The starting design is a 114-residue nanobody directed at an S-protein homolog from Erythranthe guttata. It sits with its framework against one of the target's strands and its CDR loops around a short helix and the neighbouring loops.

Target sequence: MASEKRKCIITPKYTIYVANSLPSDSPQLRLHCASKDDDLGFHNLTTGQIFKWDFCNSYIQNTLFFCHLWWGSKDRAFVVFSSKHRNECFSHSCYWEADPEGILFDGVYPPQILVKYYDWKNASGI

Starting nanobody: QVQLVESGGGLVQVGGSLRLSCVVSGSISSDNTMGWYRQAPGKRREMVADINNDGIANYAGSVKGRFTISRDNAKKTSYLQMNNVKPEDTGVYYCRLVDTSIYWGQGTQVTVSS

Computed backbone of the complex, before any changes:
């Protein structure tokens, strides 16, 4: 597949992972991720599944991806990658995990130390 | 050898202010990210704020508007200004540097008392 052999000629290739670590007896994780140029569509994940994609960071350092995650009556929208903070994805991997405590992150894959970055919000935005 | 030394932690009253500092010793590149993270007992470490070399910062929602991260690149130092502190801000605060490796400081205790 072309995505498996993607070569970034000038800029580094990054891979973003969004994983479902929510209890299997709770609602599935729904996600929608996009950038200015790419809409990755809506996906439903069961516990243990990972949605991933790669891209080349832009030459002018202006790449930005967002994700919106839904878990039952809770949701959260957040930046999953910004060229301005690309160093947080230390190994050129940005690993995000949906967990009952919130949205966790590690800049290496496989993750080693997950740190909470965001809380879930109720559907009313609280 | 890169080392991070936090200072400025301690006891602060609810509504008060405290300023944390993190000094990096050793050689680092010109393209790095400094940050502050915290951990309360029995809880997962959480992001508080980070700042890239150009001064672009991100904040956790729970601290936005109350905390300010800044950095002095000449001194290789990051600062976390904590204003209007709340009991939920209590924890060990860790400085973090992402450069050619990921470095963590040893942590400094912040305790918010009423």
């Amino acid at each position: 597949m072309a995505s498996e052999k993607r070569k970034c000629i000038i800029t580094p290739k990054y891979t973003i992972y969004v994983a479902n670590s929510l209890p299997s007896d709770s609602p599935q994780l729904r996600l929608h991720c996009a950038s200015k140029d790419d809409d990755l569509g809506f996906h439903n994940l069961t516990t243990g599944q990972i949605f991933k994609w790669d891209f080349c960071n832009s030459y002018i350092q202006n790449t930005l991806f967002f994700c919106h995650l839904w878990w039952g009556s809770k949701d959260r929208a957040f930046v999953v990658f910004s060229s301005k903070h690309r160093n947080e994805c230390f190994s050129h991997s940005c690993y995000w995990e949906a967990d009952p405590e919130g949205i966790l992150f590690d800049g290496v894959y496989p993750p080693q130390i997950l740190v909470k970055y965001y809380d879930w919000k109720n559907a009313s935005g609280i | 050898q890169v080392q991070l030394v936090e200072s400025g932690g301690g006891l602060v009253q609810v509504g008060g202010s405290l300023r944390l500092s993190c000094v990096v010793s050793g050689s680092i590149s010109s393209d790095n990210t400094m940050g502050w993270y915290r951990q309360a007992p029995g809880k997962r470490r959480e992001m508080v704020a980070d700042i890239n070399n150009d001064g672009i910062a991100n904040y956790a929602g729970s601290v936005k508007g109350r905390f300010t991260i800044s950095r002095d690149n000449a001194k290789k130092t990051s600062y976390l200004q904590m204003n209007n502190v709340k009991p939920e801000d209590t924890g060990v605060y860790y400085c973090r540097l992402v450069d050619t490796s990921i470095y963590w400081g040893q942590g400094t205790q912040v305790t918010v008392s009423s």

Numbering runs sequentially along each chain and follows no antibody scheme. All structures and binding outcomes here are computed, and none has been tested experimentally.

The backbones of framework residues Arg45 and Met47 hydrogen-bond to that of the target's Lys116. Beside them, the binder's Tyr37 lies against the target's Val115 and Tyr117, and its Arg44 forms a salt bridge with the target's Glu101. CDR1 and CDR2 meet the target from Lys84 to Glu88, while CDR3 reaches the target's Asn87, Glu88 and Phe90. Each round mutates the parent sequence, meaning the best design up to that point.

## Round 1: positions 31 and 50

This round combines p.Asp31Lys in CDR1 with p.Asp50Ser in CDR2. Asp31 forms a salt bridge with the target's Arg86 and a hydrogen bond to its Asn87. Asp50 hydrogen-bonds to the target's His85 but sits near the like-charged Glu88.

Following these mutations, the target is predicted to be bound about as well as by the parent sequence, which stays. Lys31 puts a positive charge beside Arg86, while Ser50 hydrogen-bonds to Glu88. One repulsion is created and another relieved, so the effects may cancel.

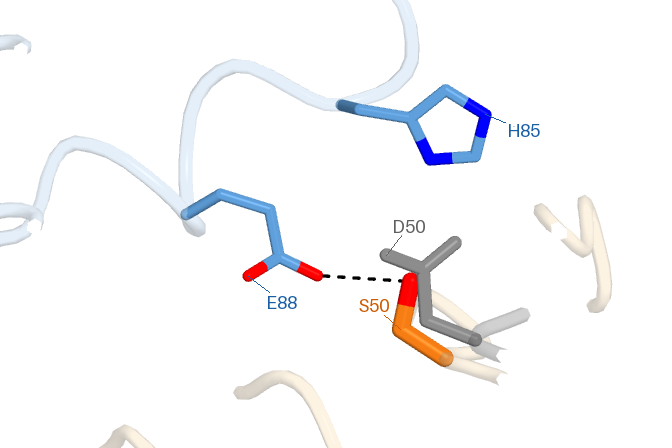
Close-up of p.Asp50Ser with the target's His85 and Glu88, showing the old side chain in gray, the new one in orange and target residues in blue. The close-ups each come from a single predicted structure, whose polar contacts are dashed; only those that persist from model to model count as bonds in the text.

## Round 2: position 56

The mutation is p.Ile56Leu in CDR2. Ile56 rests against the target's Lys84 and His85, with a backbone hydrogen bond to the latter.

Put simply, the binder is expected to stick much as before, and the parent is kept. Leu56 makes the same contacts, suggesting that side-chain branching matters little here.

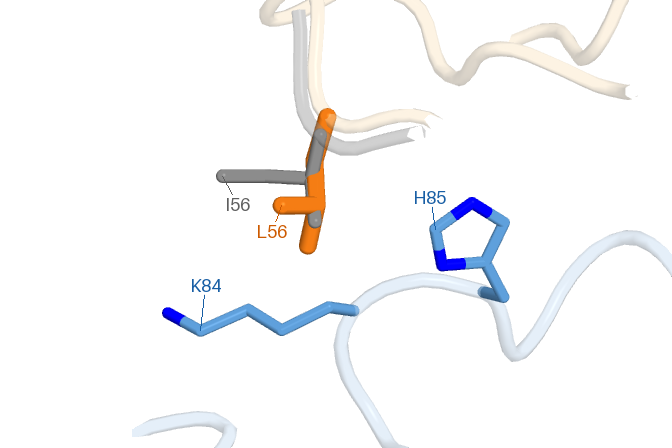
Close-up of p.Ile56Leu with the target's Lys84 and His85.

## Round 3: positions 31 and 100

Here p.Asp31Leu accompanies p.Thr100Asp in CDR3. Asp31 engages the target's Arg86 and Asn87, whereas Thr100 only grazes its Phe90.

This pair underperforms the parent sequence in predicted binding and is dropped. Leu31 leans on Arg86 without pairing with its charge, and Asp100 remains peripheral. The binder's Val98 loses its packing against Asn87 and Phe90, though it gains a backbone hydrogen bond to Asn87. The lost salt bridge and looser packing are plausible causes, but neither mutation is isolated.

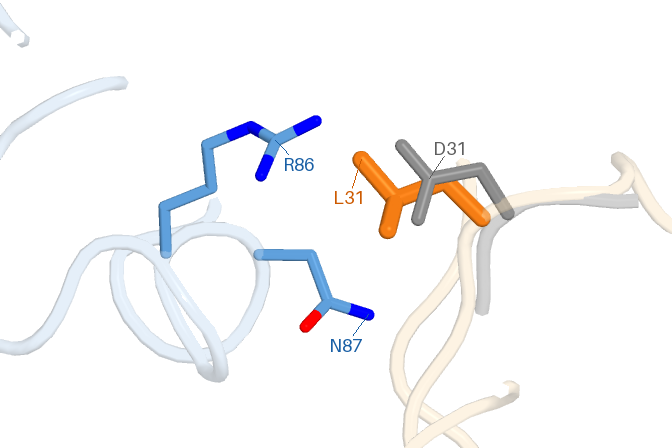
Close-up of p.Asp31Leu with the target's Arg86 and Asn87.

## Round 4: position 99

The mutation p.Asp99Ala shortens a CDR3 residue that just brushes the target's Phe90.

Checked in silico, it looks like a wash, so the parent stands. Ala99 is equally marginal, and the carboxylate appears to contribute little.

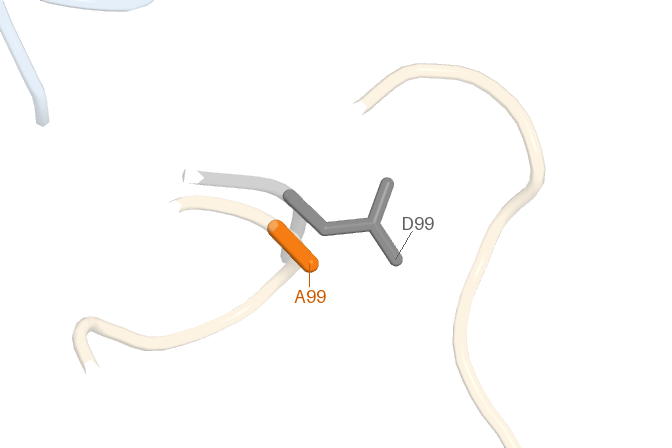
Close-up of p.Asp99Ala, with no target residue near enough to be drawn.

## Round 5: positions 31 and 102

This round pairs p.Asp31Thr with p.Ile102Trp. Asp31 holds the target's Arg86 and Asn87, and Ile102 in CDR3 lies against its Phe90.

In this mutant, predicted binding is greatly diminished, and the parent is retained. Thr31 keeps only faint contact with Asn87, while Trp102 spreads across the target's Phe90, Asp106 and Gly107. The binder also loses Asp50's hydrogen bond to His85 and Arg96's salt bridge with Glu88. The bulky indole may disturb the polar contacts, although the change at 31 could also be responsible.

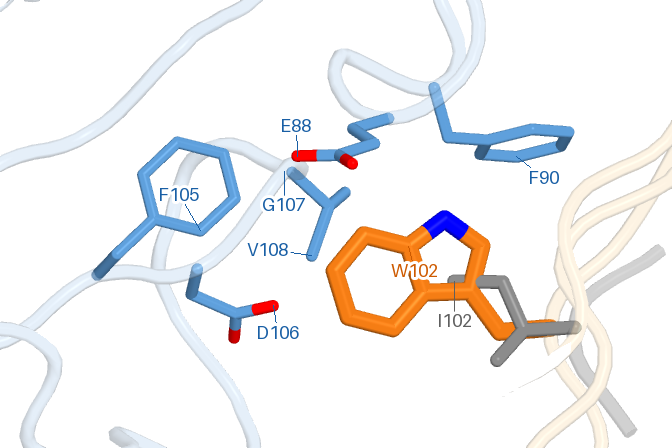
Close-up of p.Ile102Trp with the target's Glu88, Phe90, Phe105, Asp106, Gly107 and Val108.

## Round 6: positions 33 and 98

The mutations are p.Thr33Gln in CDR1 and p.Val98Pro in CDR3. Thr33 scarcely reaches the target's Asn87 and Glu88, and Val98 sits against its Asn87 and Phe90.

The binder bearing both is predicted to stick better than the parent sequence, and it becomes the new parent. Gln33 lies along the target's His85 and hydrogen-bonds to it, while Pro98 settles against Asn87 and Glu88. The binder's Trp104 gains contact with the target's Val115, although CDR2 gives up some contacts with Lys84 and His85. Glutamine's longer polar reach and proline's stiffening of the loop could each help, and the credit cannot be divided.

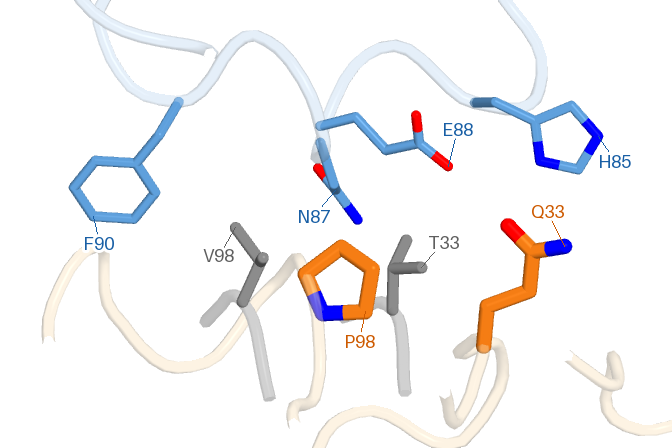
Close-up of p.Thr33Gln and p.Val98Pro with the target's His85, Asn87, Glu88 and Phe90.

## Round 7: positions 33 and 98

Next come p.Gln33Leu and p.Pro98His. Gln33 hydrogen-bonds to the target's His85, and Pro98 contacts its Asn87 and Glu88.

Following these mutations, the target is predicted to be bound far more weakly, so the parent stays. Leu33 lies against Asn87 and Glu88, and His98 shifts to the target's Phe90 and Gly107. A new salt bridge from the binder's Glu46 to the target's Lys116 does not compensate. Leucine's side chain cannot hydrogen-bond to His85, which may explain part of the loss.

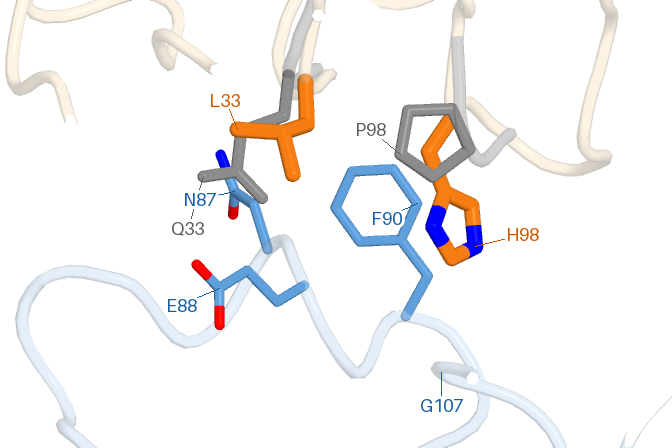
Close-up of p.Gln33Leu and p.Pro98His with the target's Asn87, Glu88, Phe90 and Gly107, the old binder laid onto the new pose.

## Round 8: position 98

The single mutation p.Pro98Phe replaces the ring that rests on the target's Asn87 and Glu88.

In short, the binder should stick about as before according to the prediction, and Pro98 is kept. Phe98 covers the same residues, and the binder's Asn52 and Ile56 regain contact with the target's Lys84. Proline's rigidity therefore seems dispensable.

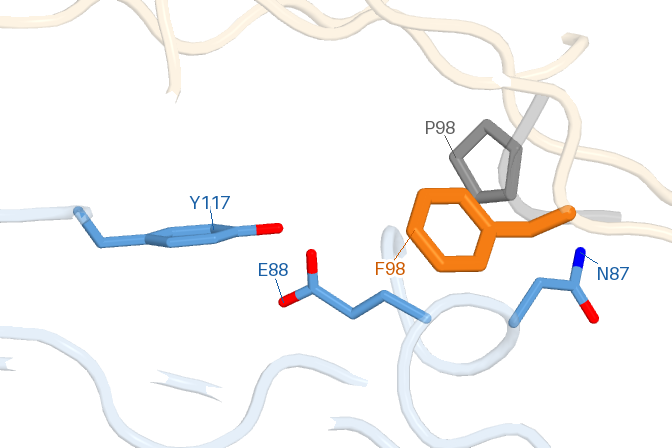
Close-up of p.Pro98Phe with the target's Asn87, Glu88 and Tyr117.

## Round 9: positions 98 and 101

This round joins p.Pro98Gln to p.Ser101Thr, both in CDR3. Pro98 meets the target's Asn87 and Glu88, while Ser101 skims its Phe90.

The pair falls far below the parent sequence in predicted binding and is discarded. The model cannot place this variant reliably on the target, so there are no contacts to explain the loss.

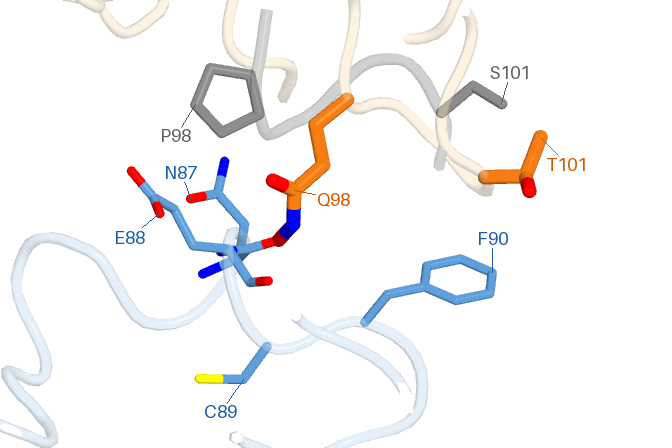
Close-up of p.Pro98Gln and p.Ser101Thr with the target's Asn87, Glu88, Cys89 and Phe90.

## Round 10: positions 33 and 98

The mutations p.Gln33Lys and p.Pro98Ala replace the binder's partner for the target's His85 and its cover over Asn87 and Glu88.

In silico, this looks like a major downgrade, and the parent stands. Lys33 leaves His85 for a salt bridge with Glu88, and Ala98 hardly reaches the helix. In the framework, Arg44 loses its salt bridge with the target's Glu101 as Glu46 gains one with Lys116. The new charge pairs apparently cannot replace the lost hydrogen bond and packing.

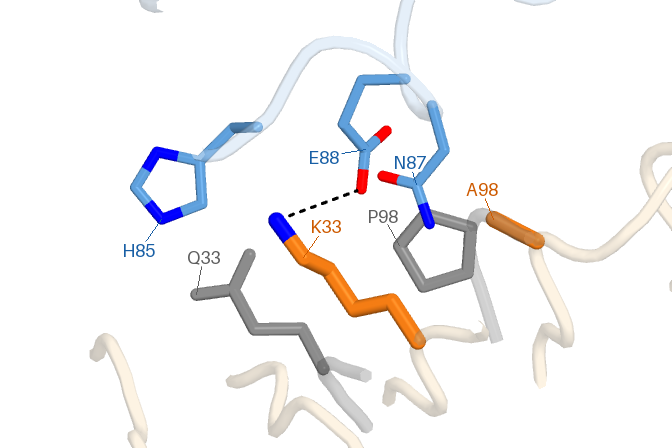
Close-up of p.Gln33Lys and p.Pro98Ala with the target's His85, Asn87 and Glu88.

## Round 11: position 99

The mutation p.Asp99Glu lengthens a residue that now lies against the target's Asn87.

The mutant's predicted binding is preserved, and Asp99 stays. Glu99 has no consistent target contact, while the binder's Asn52 and Asn58 pick up contacts with the target's His85. As with alanine, this position appears to carry little weight.

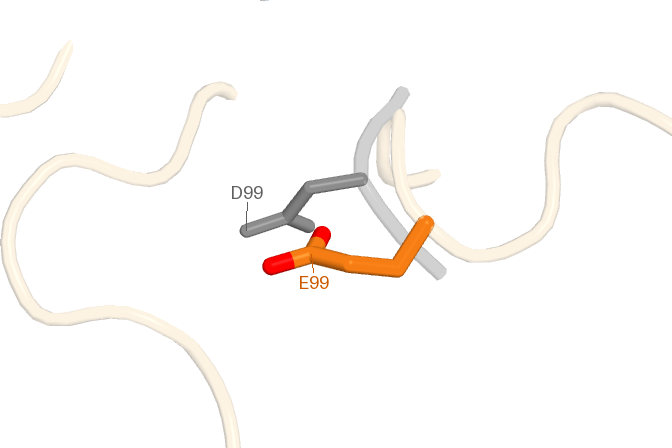
Close-up of p.Asp99Glu, the old binder laid onto the new pose, with no target residue near enough to be drawn.

## Round 12: positions 101 and 102

Here p.Ser101Leu comes with p.Ile102Phe. Ser101 is at the edge of the target's Phe90, and Ile102 now contacts both that ring and the target's Val108.

The binder bearing these mutations is predicted to stick far worse than the parent sequence and is set aside. No trustworthy binding arrangement emerges. Like round 9, this puts a larger residue at 101, which is suggestive, but both variants carry a second mutation.

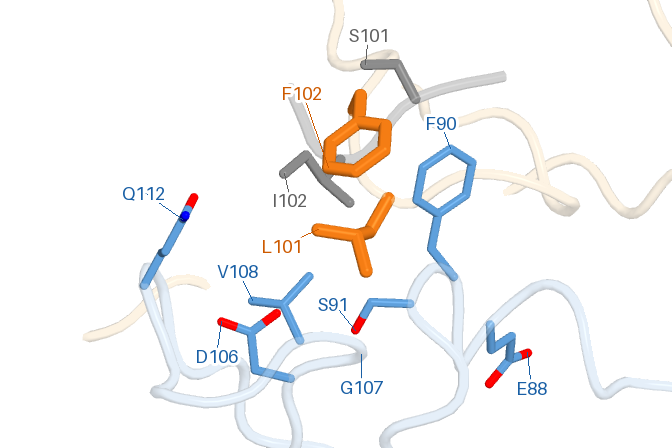
Close-up of p.Ser101Leu and p.Ile102Phe with the target's Glu88, Phe90, Ser91, Asp106, Gly107, Val108 and Gln112, the variant laid onto the earlier design's pose.

## Round 13: position 102

The mutation p.Ile102Leu reshapes the side chain touching the target's Phe90 and Val108.

Following it, the target is expected to be bound about as well as by the parent, which is kept. Leu102 retains Phe90 but loses Val108, while CDR2 gains contacts with the target's Lys84 and His85. Either aliphatic residue seems adequate against the aromatic ring.

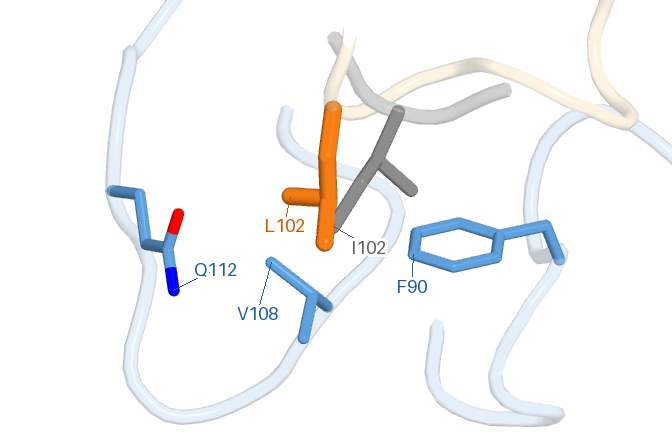
Close-up of p.Ile102Leu with the target's Phe90, Val108 and Gln112.

## Round 14: position 102

With p.Ile102Tyr, a phenol replaces the aliphatic group lying on the target's Phe90 and Val108.

Put simply, this makes the binder stick more tightly in the prediction, and the variant becomes the parent sequence. Tyr102 keeps both contacts, extends to the target's Asp106 and Gln112, and hydrogen-bonds to Asp106 and the backbone of Ile113. The site probably suits a ring that covers its hydrophobic part and a hydroxyl that meets its polar rim. Tryptophan and phenylalanine lack that hydroxyl, though neither was tried alone.

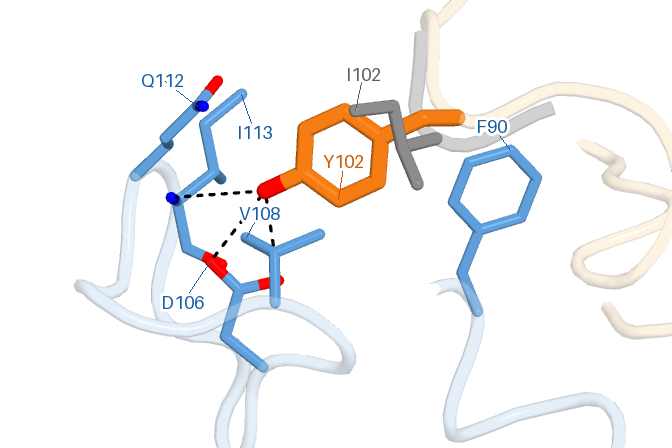
Close-up of p.Ile102Tyr with the target's Phe90, Asp106, Val108, Gln112 and Ile113.

## Round 15: position 98

The mutation p.Pro98Asn places an amide where proline now contacts the target's Glu88.

It roughly matches the parent sequence in predicted binding and is not adopted. Asn98 rests against the target's Asn87 and hydrogen-bonds to its backbone. The binder's Asp31 and Tyr37 regain hydrogen bonds to Asn87 and Tyr117 respectively, but its Tyr102 lets go of Asp106. Gains and losses appear to balance.

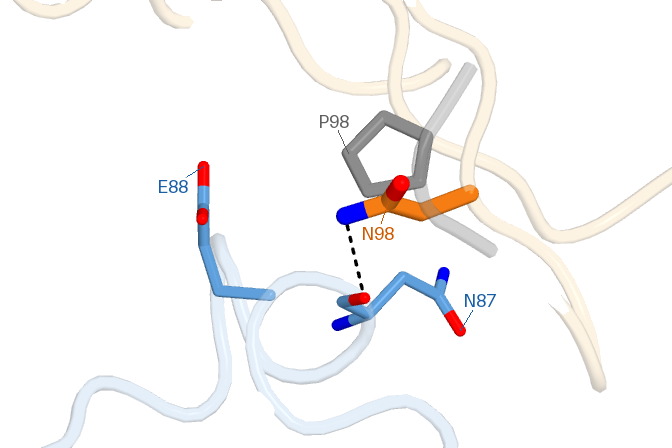
Close-up of p.Pro98Asn with the target's Asn87 and Glu88.

## Round 16: position 100

The mutation p.Thr100Lys adds a charge at a position only glancing off the target's Phe90.

Checked computationally, it looks neutral, so Thr100 remains. Lys100 is just as peripheral, which probably explains the tolerance. The binder's Asp50 no longer sits close to the target's Glu88, with no evident benefit.

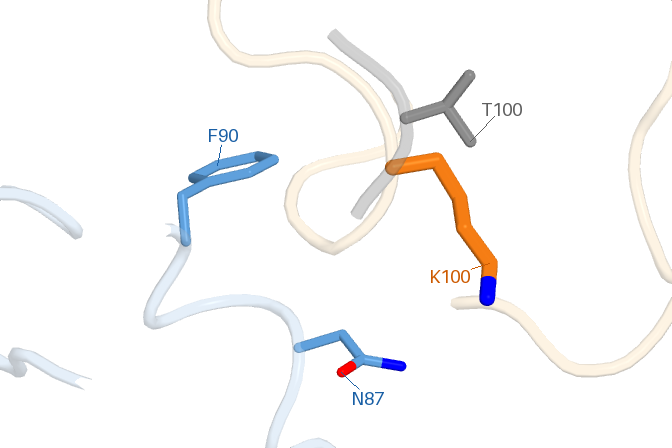
Close-up of p.Thr100Lys with the target's Asn87 and Phe90.

## Round 17: positions 99 and 102

This round combines p.Asp99Ser and p.Tyr102Ile. Asp99 touches the target's Asn87, while Tyr102 spans its Phe90, Val108 and Gln112 and hydrogen-bonds to Asp106 and Ile113.

The mutant's predicted binding is diminished, and the parent is retained. Ser99 adds a backbone hydrogen bond to Asn87, but Ile102 contacts only Phe90. Given round 14 and the tolerance at 99, losing tyrosine is the likelier cause.

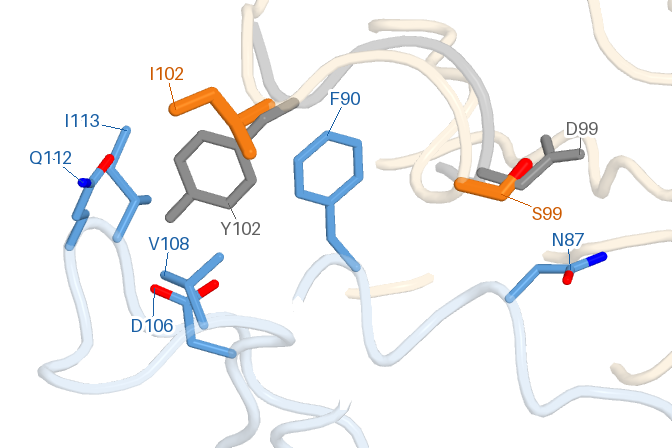
Close-up of p.Asp99Ser and p.Tyr102Ile with the target's Asn87, Phe90, Asp106, Val108, Gln112 and Ile113.

## The resulting design and the target's preferences

The best design overall is that of round 14, carrying p.Thr33Gln, p.Val98Pro and p.Ile102Tyr. It is predicted to bind better than the start, with a confidently modelled interface.

Final nanobody: QVQLVESGGGLVQVGGSLRLSCVVSGSISSDNQMGWYRQAPGKRREMVADINNDGIANYAGSVKGRFTISRDNAKKTSYLQMNNVKPEDTGVYYCRLPDTSYYWGQGTQVTVSS

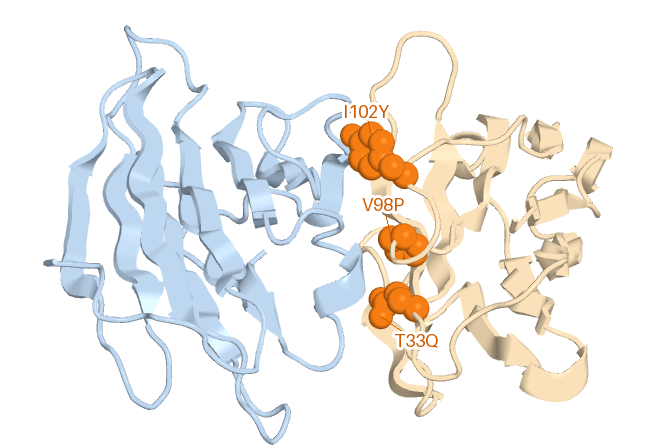
The whole final complex, with the target in pale blue, the binder in pale orange and side chains that differ from the start as orange spheres.

The predictions most clearly favor tyrosine at binder position 102, covering the target's Phe90 and Val108 while hydrogen-bonding to Asp106 and the Ile113 backbone. At 33 they favor glutamine, which in the final model hydrogen-bonds to the target's His85 and Glu88, although it was never tested separately. Position 98 accepts proline, phenylalanine or asparagine, all of which lie against the target's helix.

Asp31, paired with the target's Arg86, is sensible to keep, though the evidence comes only from double mutants. The framework contacts along the target's Val115 to Tyr117, including backbone pairing with Lys116, persist from start to finish but were not probed by mutation. Positions 56, 99 and 100 tolerate the single changes tried.

The predictions argue against replacing Gln33 and Pro98 together, and suggest caution over enlarging Ser101 or combining tryptophan at 102 with the loss of Asp31. They also give little reason to trade a well-fitted contact for a new salt bridge.